Reading a binding site on BP74, one step at a time

The target is the BP74 N-terminal domain-containing protein, or possibly one domain of it. The site poses a mixed chemical problem. A target strand running from Lys102 to Val108 offers its backbone for pairing and shows greasy side chains such as Phe104, Met106 and Val108. Around that strand sit charged residues: Lys72 and Glu73 on one loop, Glu109 on another, and Lys102 on the strand itself. A binder has to cover the greasy part, pair with the backbone and answer the charges, all at once.

Target sequence: MRRTITKVGSLAAVSMFALAVAQPAQAAQSGGAGTRPAAYFEFTDGKDTFVFQLTDPARIKQARDIISGVDKENVGVMGTVVKTPAPYNKPWKYQLAPDSVKFFSMAVEVCDASIAYVNDHLSEVGGALLPNSTWCPWSSKLKREITAP

The binder is a small protein of 81 residues. Its second strand (around Ile44 to Leu49) lies along the target strand, its first strand (around Glu34 to Pro39) reaches Lys102, Met78 and the loop at Asn132, and its third helix (around Arg59 to Arg74) lies over Met106 with arginines near Glu73 and Glu109.

Starting binder sequence: QPLNAAQSRRLLARLKERSEQRLPPRFFRSTTIEAIPQPGGRYILLFELPDAGLSEAQRARRRAIAERVIEEARAEVAAEQ

Modelled complex:
């Protein structure tokens, strides 16, 4: 499933007027929000690599803009740590919640830790380490899109 | 050393004010600062900076300036009790 979603949206262009005040419904497709395919991406913290999933089309487009070099600034990856492994993210014992992922340039205050450090101290995450399980690795850089595992 | 809750609120306010000033430092114009709440009334401040077609050297210089400005603001609020 996944691949039929692409081009239909091209007709939804409109613009502000579309339709302005008379019938705003024509341009809005009920986008297949729940049926959009997942995409997988890799970031590095300078020593290790980490794979995460995105399901939101706007976030997927943002990731692709970063990888293609359209956005060279907001290359850092952050999100909420989930303490279960994902099959696409070996060898790490944890993953990022896909709906929590954001891209950033800089972050201030207590959210920095390396991929390996989080892995080695996972029981402390959400308590003494990363108090809301919010993780913003300052050295993170989005690298590439990968093929779905 | 992490800032306490009052210091975190002052830092956020100070950086938002600098981003809203009519003649702000160049790097704060059009900067998005998201404040993510943390336990104890603290915040993580997440910055999204505009990509203005800068070279790698220009981005590095802007980043270094931004880091210095943020660290100076942080030191100011930490000293204010």
């Amino acid at each position: 499933m996944r691949r039929t979603i692409t081009k239909v949206g091209s007709l939804a262009a409109v613009s502000m007027f579309a339709l302005a005040v008379a019938q705003p419904a024509q341009a809005a497709q009920s986008g297949g929000a729940g049926t959009r395919p997942a995409a997988y991406f890799e970031f590095t913290d300078g020593k290790d690599t980490f794979v995460f999933q995105l399901t939101d089309p706007a976030r997927i487009k943002q990731a692709r803009d970063i990888i293609s070099g359209v956005d060279k600034e907001n290359v850092g990856v952050m999100g909420t740590v989930v303490k279960t492994p994902a099959p696409y993210n070996k060898p790490w014992k944890y993953q990022l919640a896909p709906d929590s992922v954001k891209f950033f340039s800089m972050a201030v205050e207590v959210c920095d830790a390396s991929i390996a450090y989080v892995n080695d101290h996972l029981s402390e995450v959400g308590g003494a380490l990363l108090p809301n399980s919010t993780w913003c690795p300052w050295s993170s850089k989005l690298k590439r899109e990968i093929t779905a595992p | 050393q992490p800032l306490n809750a009052a210091q975190s609120r002052r830092l956020l306010a100070r950086l938002k004010e600098r981003s809203e000033q009519r003649l702000p430092p160049r790097f704060f114009r059009s900067t998005t600062i998201e404040a993510i709440p943390q336990p104890g009334g603290r915040y993580i401040l997440l910055f999204e900076l505009p990509d203005a077609g800068l070279s790698e050297a220009q981005r590095a210089r802007r980043r270094a300036i931004a880091e210095r400005v943020i660290e100076e603001a942080r030191a100011e609020v930490a000293a204010e009790q």

Each step below tests one or more mutations on the parent sequence, meaning the best design so far. The structures, and the changes in binding reported here, are a computer model's predictions, not observations. Whether any of these designs really binds is unknown.

Q: Does the L3N + L49V + R62E variant represent an improvement in predicted binding to the target?

A: No, a large predicted regression, so the parent sequence stays as it is. In the parent, Leu3, in a loop, packs against target Glu109. Leu49, on strand 2, lies against Glu73, Ser105 and Met106, and its backbone hydrogen-bonds to Asn74. Arg62, on helix 3, forms a salt bridge with Glu73. The model finds no placement of the variant it can trust, so there are no new contacts to compare. R62E does put a negative charge where a positive one faced Glu73, which plausibly hurts, but the three mutations cannot be separated.

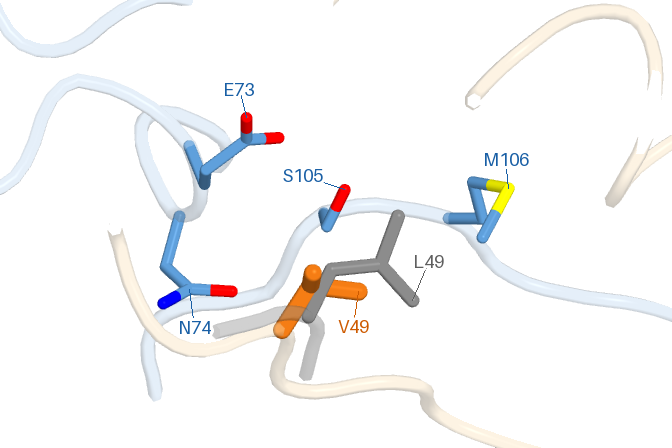
Close-up of L49V, with the old side chain in gray, the new one in orange and target residues Glu73, Asn74, Ser105 and Met106 in blue. Dashes in these pictures mark polar contacts in a single prediction; the text goes by what most predictions agree on, which may be fewer bonds.

Q: Is the F47W variant a predicted improvement over the parent sequence for binding the target?

A: No, it's a big step backward in the model, and the mutation is dropped. Phe47 sits mid-strand 2, where its backbone pairs with target Ser105 and Met106 while its ring packs on Met106 and Val108. Trp47 keeps only the backbone bond with Met106 and loses the side-chain packing. Binder Ile44 also leaves Cys136, and Arg63 leaves Met106. A likely reason is size: tryptophan is bulkier than phenylalanine and may not fit here.

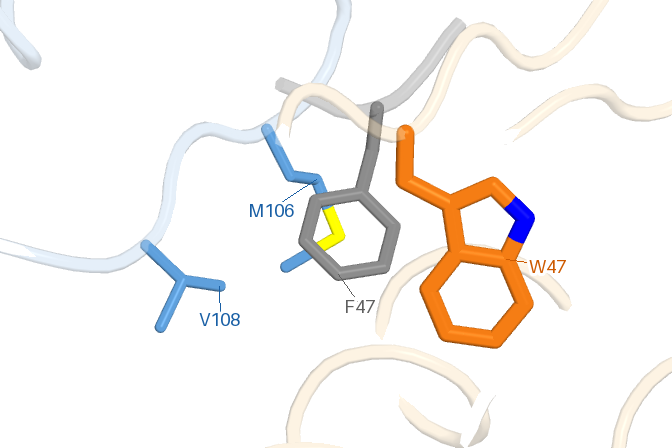
Close-up of F47W beside target residues Met106 and Val108.

Q: How would you characterise the predicted impact of L45F on the bound state?

A: The bound state is essentially unaltered in the model, and the parent sequence stays. Leu45, also on strand 2, pairs through its backbone with target Val108, and Phe45 does the same. Both side chains are greasy, so it is reasonable that the swap costs nothing clear.

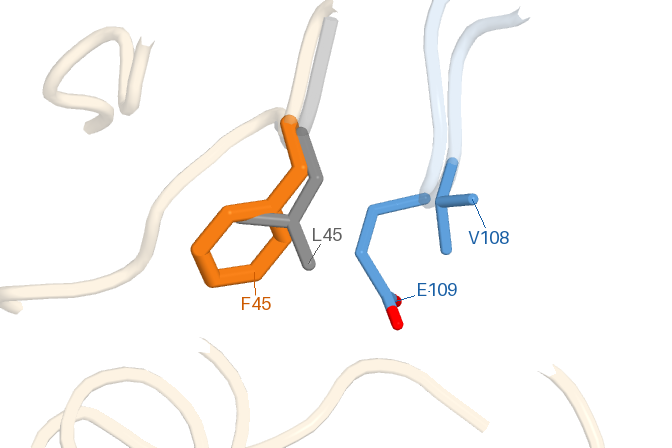
Close-up of L45F beside target residues Val108 and Glu109.

Q: Would the R74K variant be expected to bind the target less well than the parent sequence?

A: No, about as well, so the parent sequence is kept. Arg74, on helix 3, forms a salt bridge with target Glu109. Lys74 is still positive, yet the bridge disappears and the side chain only grazes Val108. Elsewhere, the backbone of Leu3 gains a hydrogen bond to Glu109, and binder Glu48 gains one to target Gln62. These gains may offset the lost bridge.

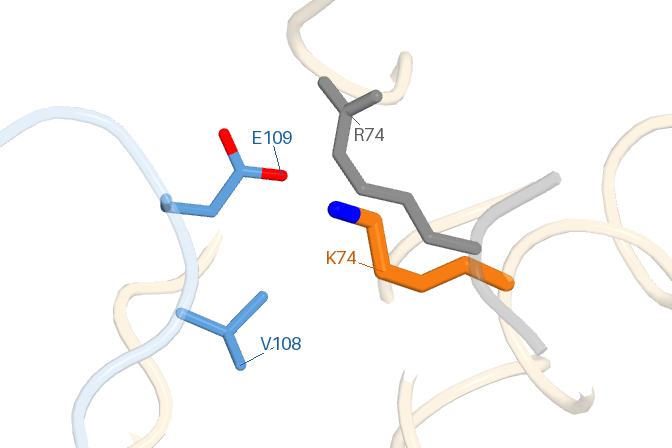
Close-up of R74K beside target residues Val108 and Glu109.

Q: If F47I went into the binder, would the predicted complex with the target be more or less stable?

A: More stable, by a plain margin, and Ile47 joins the parent sequence. It keeps both backbone pairings, with target Ser105 and Met106, and still packs on Met106, though it gives up Val108. The whole binder shifts: Ser8 and Arg9 now touch target Phe17, and Phe28 touches target Ile5, while Ile44 leaves Cys136 and Asp51 leaves Asp71. Isoleucine is greasy but smaller than phenylalanine, so an easier fit is a fair inference.

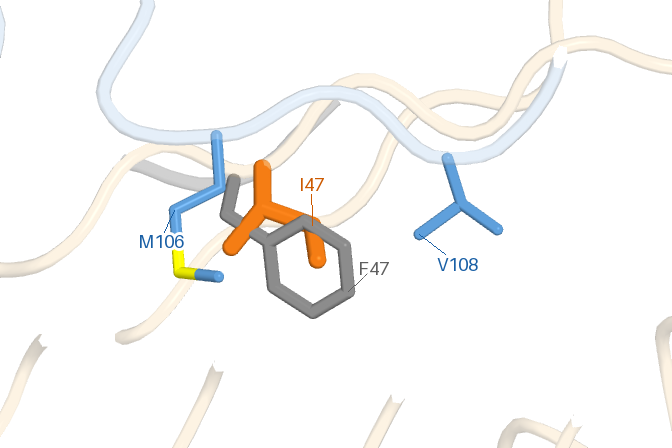
Close-up of F47I beside target residues Met106 and Val108, with the old binder laid onto the new pose.

Q: Say what L45F + E48H + A66V does to the predicted interaction with the target.

A: It tightens the interaction, again plainly, and all three mutations are carried forward. Phe45 keeps the backbone pairing with target Val108 and the packing on it. At position 48, on strand 2, Glu48 lay against Asn74; the side chain of His48 instead hydrogen-bonds to the backbone of Phe103 and packs on Phe104. On helix 3, Val66 covers Met106 as Ala66 did. The binder shifts, gaining contacts from Leu11 to Glu109, Ile36 to Lys102 and Leu46 to Ala107, and losing those with target Phe17 and Ile5. Histidine's aromatic ring may suit Phe104, but the step does not show which mutation matters most.

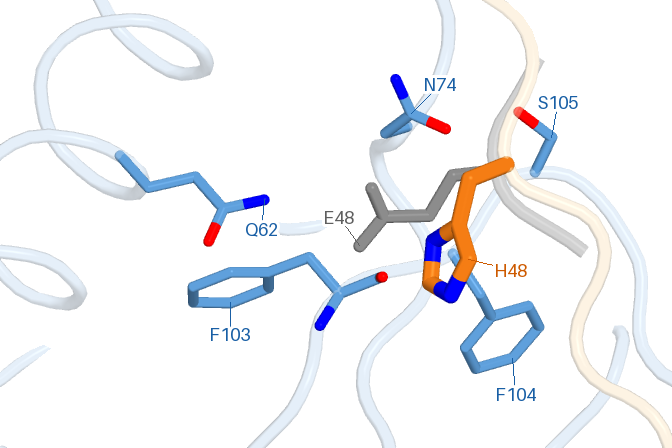
Close-up of E48H beside target residues Gln62, Asn74, Phe103, Phe104 and Ser105.

Q: Does the F45N + V66T + R74F variant represent an improvement in predicted binding?

A: No, a large predicted regression; the parent sequence is unchanged. Asn45 keeps the backbone pairing with target Val108 but no longer packs on it. Thr66 still touches Met106. Phe74 cannot form the salt bridge that Arg74 makes with Glu109, and only skims Val108. The pose moves, Leu11 leaves Glu109 and Pro39 leaves Pro131, though Arg63 gains a hydrogen bond to the backbone of Glu73. Polar asparagine is a poor match for greasy Val108, which may contribute. The lost bridge alone is a weak explanation, since R74K loses it too and holds level.

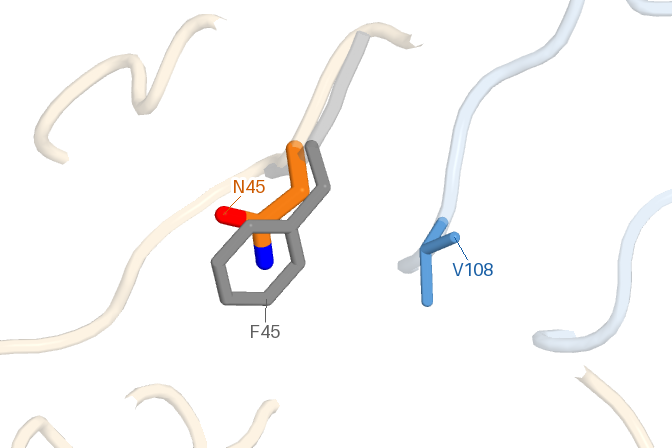
Close-up of F45N beside target residue Val108, with the old binder laid onto the new pose.

Q: Is the L46G + L49A + I70V variant a predicted improvement over the parent sequence?

A: No, it's a large step backward in the model, and none of it is kept. Leu46, on strand 2, packs on target Met78, Lys102, Phe104 and Ala107; Gly46 barely reaches Phe104 and Met106. Ala49 keeps the backbone hydrogen bond to Asn74 but loses the packing on Glu73 and Ser105. On helix 3, Val70 holds on to Val108 but not Met106. The pose shifts, and new contacts from Glu34 and Ile36 to Phe104 do not rescue it. All three side chains shrink, so lost greasy cover is the likely trouble, with no way to apportion it.

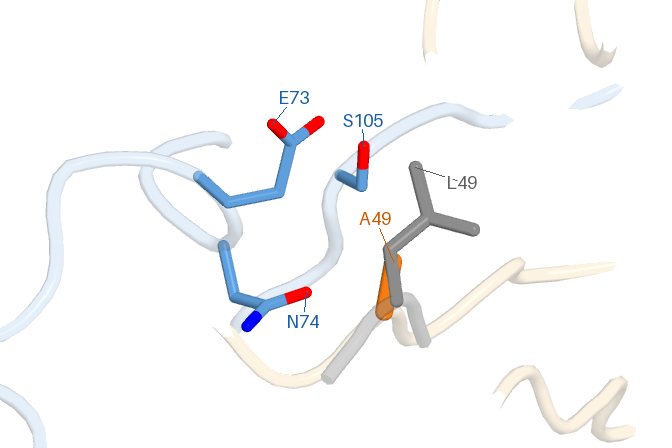
Close-up of L49A beside target residues Glu73, Asn74 and Ser105, with the old binder laid onto the new pose.

Q: How would you characterise the predicted impact of P2R + F27E + P50G on the bound state?

A: The bound state is plainly stabilised in the model, and all three mutations enter the parent sequence. Yet none of the old residues, Pro2 and Pro50 in loops and Phe27 on helix 2, has a steady target contact. Arg2 merely comes near target Val110 and Pro131, while Glu27 and Gly50 touch nothing on the target. Ile36 loses Lys102, and Asp51 moves away from Asp71, which removes a like-charge approach. The contacts do not really explain the gain.

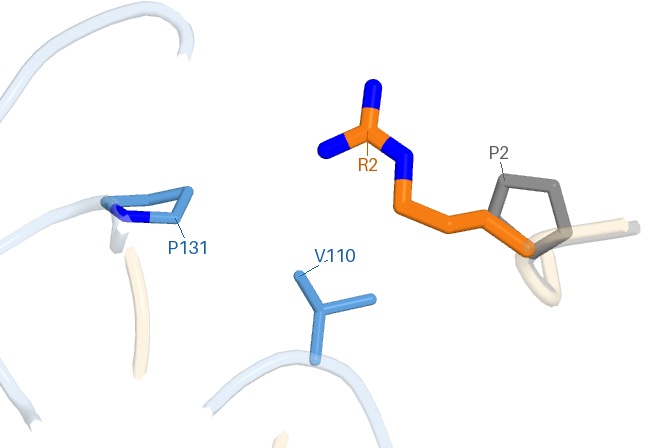
Close-up of P2R beside target residues Val110 and Pro131.

Q: Would the F45P + R59M + I70W variant be expected to bind the target less well than the parent sequence?

A: Yes, plainly less well, so the parent sequence stands. Pro45 still pairs with and packs on target Val108. Arg59, at the start of helix 3, packs on Lys72 and Glu73 and bridges to Glu73; Met59 keeps only packing on Glu73. Trp70 touches Val108 but loses Met106. His48 trades its Phe103 and Phe104 contacts for a hydrogen bond to Asn74, and Arg63 leaves Met106. Ile36 regains Lys102, and the backbone of Pro37 bonds to Asn132. Uncharged methionine cannot replace the salt bridge, which may be part of the cost.

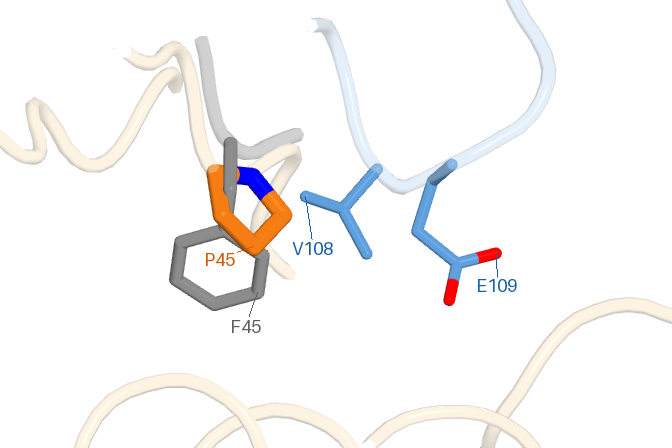
Close-up of F45P beside target residues Val108 and Glu109.

Q: If I44Y + F45M + H48L went into the binder, would the predicted complex be more or less stable?

A: Less stable, by a large margin, and the mutations are set aside. Ile44, on strand 2, packs on target Cys111, Thr134 and Cys136. Tyr44 swaps Cys136 for Glu109 and Val110, and its side chain hydrogen-bonds to the backbones of Val110 and Pro131. Met45 keeps the backbone pairing with Val108 but not the packing. Leu48 loses the hydrogen bond to Phe103 and the packing on Phe104. Arg63 gains hydrogen bonds to Glu73 and Ser105 but leaves Met106, and Arg59 leaves Lys72. Tyr44's added contacts evidently do not make up for the rest; whether its bulk also hurts is unclear.

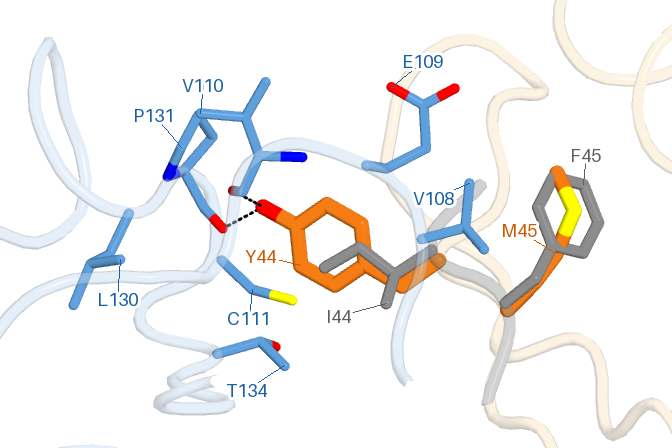
Close-up of I44Y and F45M beside target residues Val108, Glu109, Val110, Cys111, Leu130, Pro131 and Thr134.

Q: Say what I47L + H48I + R59F does to the predicted interaction with the target.

A: It loosens the interaction badly, and the parent sequence is retained. Leu47 keeps both backbone pairings and the packing on target Met106, and even adds Ser105, so its own contacts show no fault. Ile48 loses the hydrogen bond to Phe103 and the firm contact with Phe104. Phe59 gives up the salt bridge with Glu73 and rests on Ser105. The pose shifts: Leu54 gains Glu73, but Leu3 leaves Glu109, Gln38 loses its hydrogen bond to Thr134, and Leu46 leaves Lys102. Losing a charged partner for Glu73 is one plausible cause.

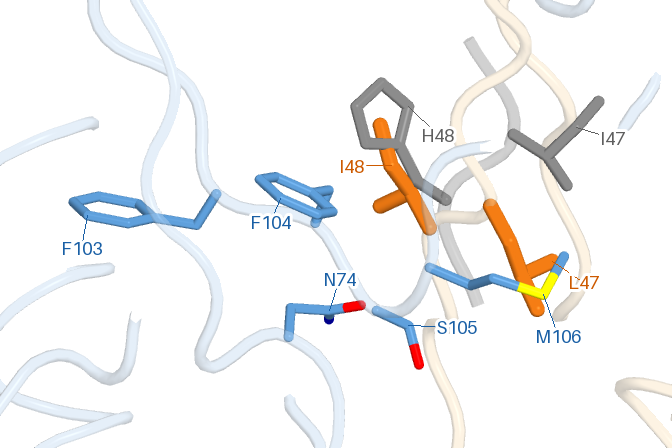
Close-up of I47L and H48I beside target residues Asn74, Phe103, Phe104, Ser105 and Met106, with the old binder laid onto the new pose.

Q: Does the P39A + I44V + R62V variant represent an improvement in predicted binding?

A: No, a plain predicted regression, and nothing is carried over. Pro39, on strand 1, packs on target Asn132; Ala39 instead makes a backbone hydrogen bond to it. Val44, smaller than isoleucine, keeps Cys111 but loses Thr134 and Cys136. Val62 touches nothing, so Arg62's salt bridge with Glu73 is gone. Leu46 also leaves Ala107, and Glu67 leaves Met106. Less greasy cover and one fewer charge pair both fit the result, but they arrive together.

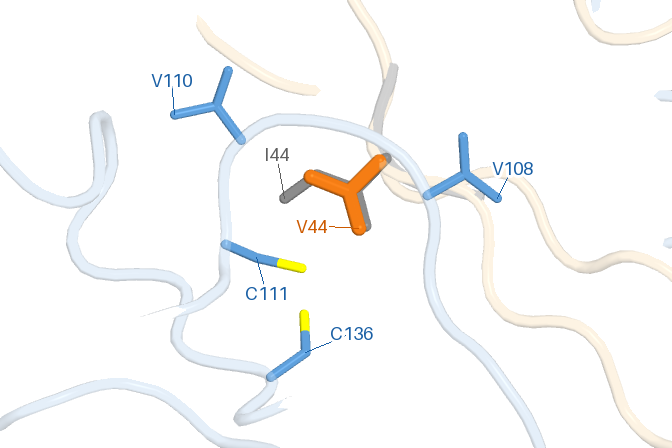
Close-up of I44V beside target residues Val108, Val110, Cys111 and Cys136, with the old binder laid onto the new pose.

Q: Is the L49D variant a predicted improvement over the parent sequence?

A: No, it's a large step backward, and here a single mutation is responsible. Asp49 still packs on target Glu73 and Ser105, keeps the backbone hydrogen bond to Asn74 and even gains a hydrogen bond to Ser105. But it brings a negative charge close to negative Glu73, and that repulsion is the likely problem. The pose shifts, His48 leaves Phe104 and Ile70 leaves Met106, while new contacts with target Pro131, Leu19 and Phe17 do not compensate. The parent sequence keeps Leu49.

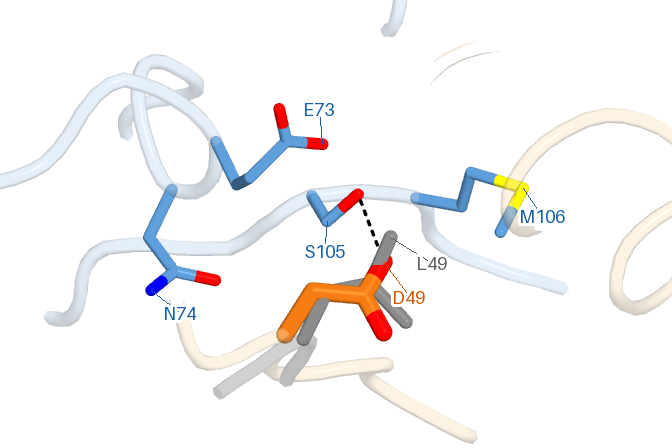
Close-up of L49D beside target residues Glu73, Asn74, Ser105 and Met106, with the old binder laid onto the new pose.

Q: How would you characterise the predicted impact of R2W + L3K + R59Y on the bound state?

A: The bound state is strongly destabilised in the model, so the parent sequence remains. Trp2 gains packing and a hydrogen bond on target Glu109, while Lys3 loses the contact Leu3 had there. Tyr59 still packs on Glu73 but no longer bridges to it, and Lys72 is left uncovered. The pose shifts, with Gln1 reaching Val110 and Arg74 reaching Val108. The missing charge pair at Glu73 may matter, though the step does not isolate it.

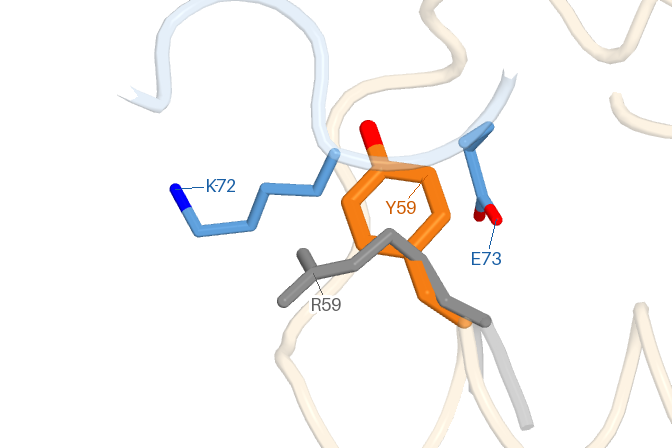
Close-up of R59Y beside target residues Lys72 and Glu73.

Q: Would the H48M variant be expected to bind the target less well than the parent sequence?

A: No, about as well, and the parent sequence keeps His48. Met48 loses the hydrogen bond to the backbone of target Phe103 and the packing on Phe104, and packs on Asn74 instead. Since nothing else changes, the histidine's particular contacts do not look essential.

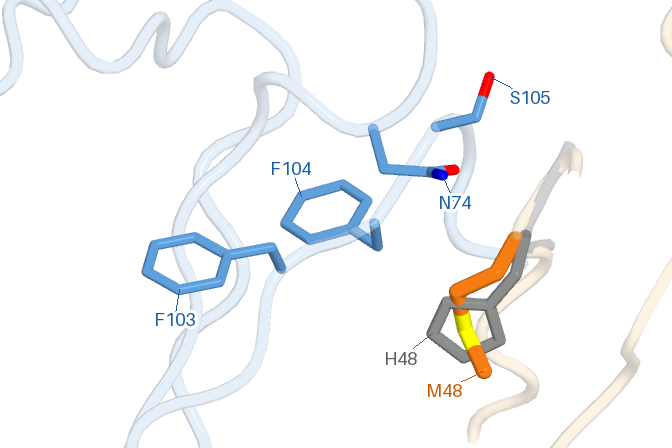
Close-up of H48M beside target residues Asn74, Phe103, Phe104 and Ser105.

Q: If L46V + L49I + R62Y went into the binder, would the predicted complex be more or less stable?

A: Less stable, by a large margin, and the parent sequence is left alone. Val46 keeps target Met78 and Phe104 but loses Lys102 and Ala107. Ile49 retains every contact Leu49 had. Tyr62 touches nothing, so another salt bridge with Glu73 goes. With the shifted pose, Ile36 leaves Met78, Phe45 leaves Val108 and Ile70 leaves Met106, against small gains by Leu3 at Glu109 and Arg63 at Ser105. A smaller side chain at 46 and a lost charge at 62 both fit, without being separable.

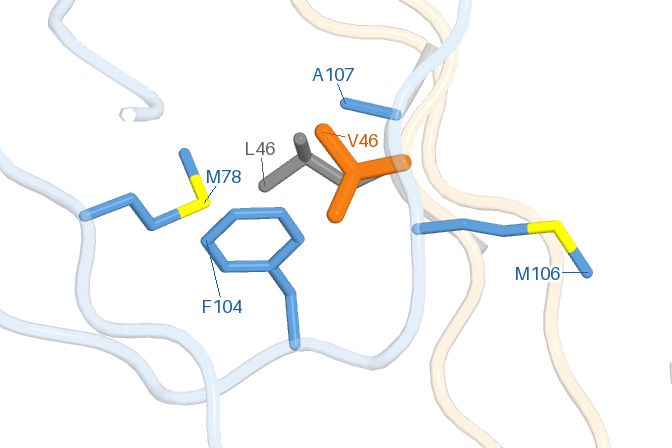
Close-up of L46V beside target residues Met78, Phe104, Met106 and Ala107, with the old binder laid onto the new pose.

The best design overall is therefore the parent sequence left by P2R + F27E + P50G, which also carries F47I, L45F, E48H and A66V. It is predicted to bind far better than the starting binder.

Final binder sequence: QRLNAAQSRRLLARLKERSEQRLPPREFRSTTIEAIPQPGGRYIFLIHLGDAGLSEAQRARRRAIVERVIEEARAEVAAEQ

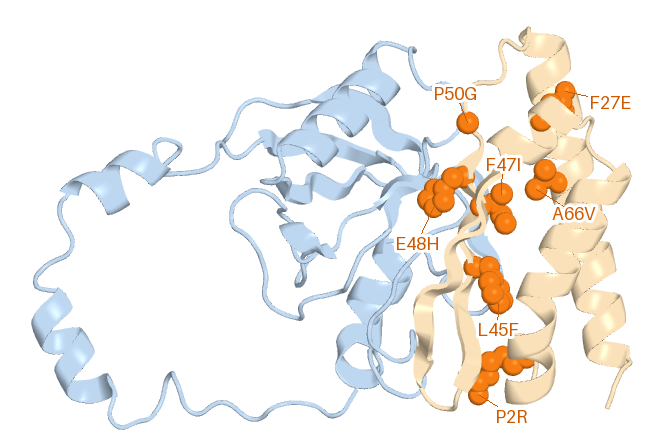
The whole final complex, with the target in pale blue, the binder in pale orange and the side chains that differ from the start as orange spheres.

What does this target want from a binder? The predictions favor a strand that pairs with Ser105, Met106 and Val108 while greasy side chains cover the surface around it. Position 47 has the clearest evidence: isoleucine beats phenylalanine, and tryptophan does much worse. Leucine there appears only in a failing group, so it remains open. Position 49 favors leucine. Aspartate alone is strongly unfavorable beside Glu73, and valine, alanine and isoleucine appear only in groups that fail.

Position 45 accepts leucine or phenylalanine; asparagine, proline and methionine all occur in weaker combinations. Positions 44, 46 and 70 are best left as isoleucine, leucine and isoleucine, since every group that changes them does worse, though none tests them alone. Position 48 is more forgiving, with histidine and methionine on par.

For charge, the predictions favor keeping arginine at 59 and 62 to face Glu73. Every replacement there falls in a losing group, so the support is consistent but shared. At 74, facing Glu109, lysine does as well as arginine. The things to avoid are negative charge near Glu73, oversized rings at 47 and shrinking the greasy side chains along the strand. Finally, the gain from P2R + F27E + P50G is a reminder that changes with little or no target contact can still matter in the model, for reasons the contacts do not reveal.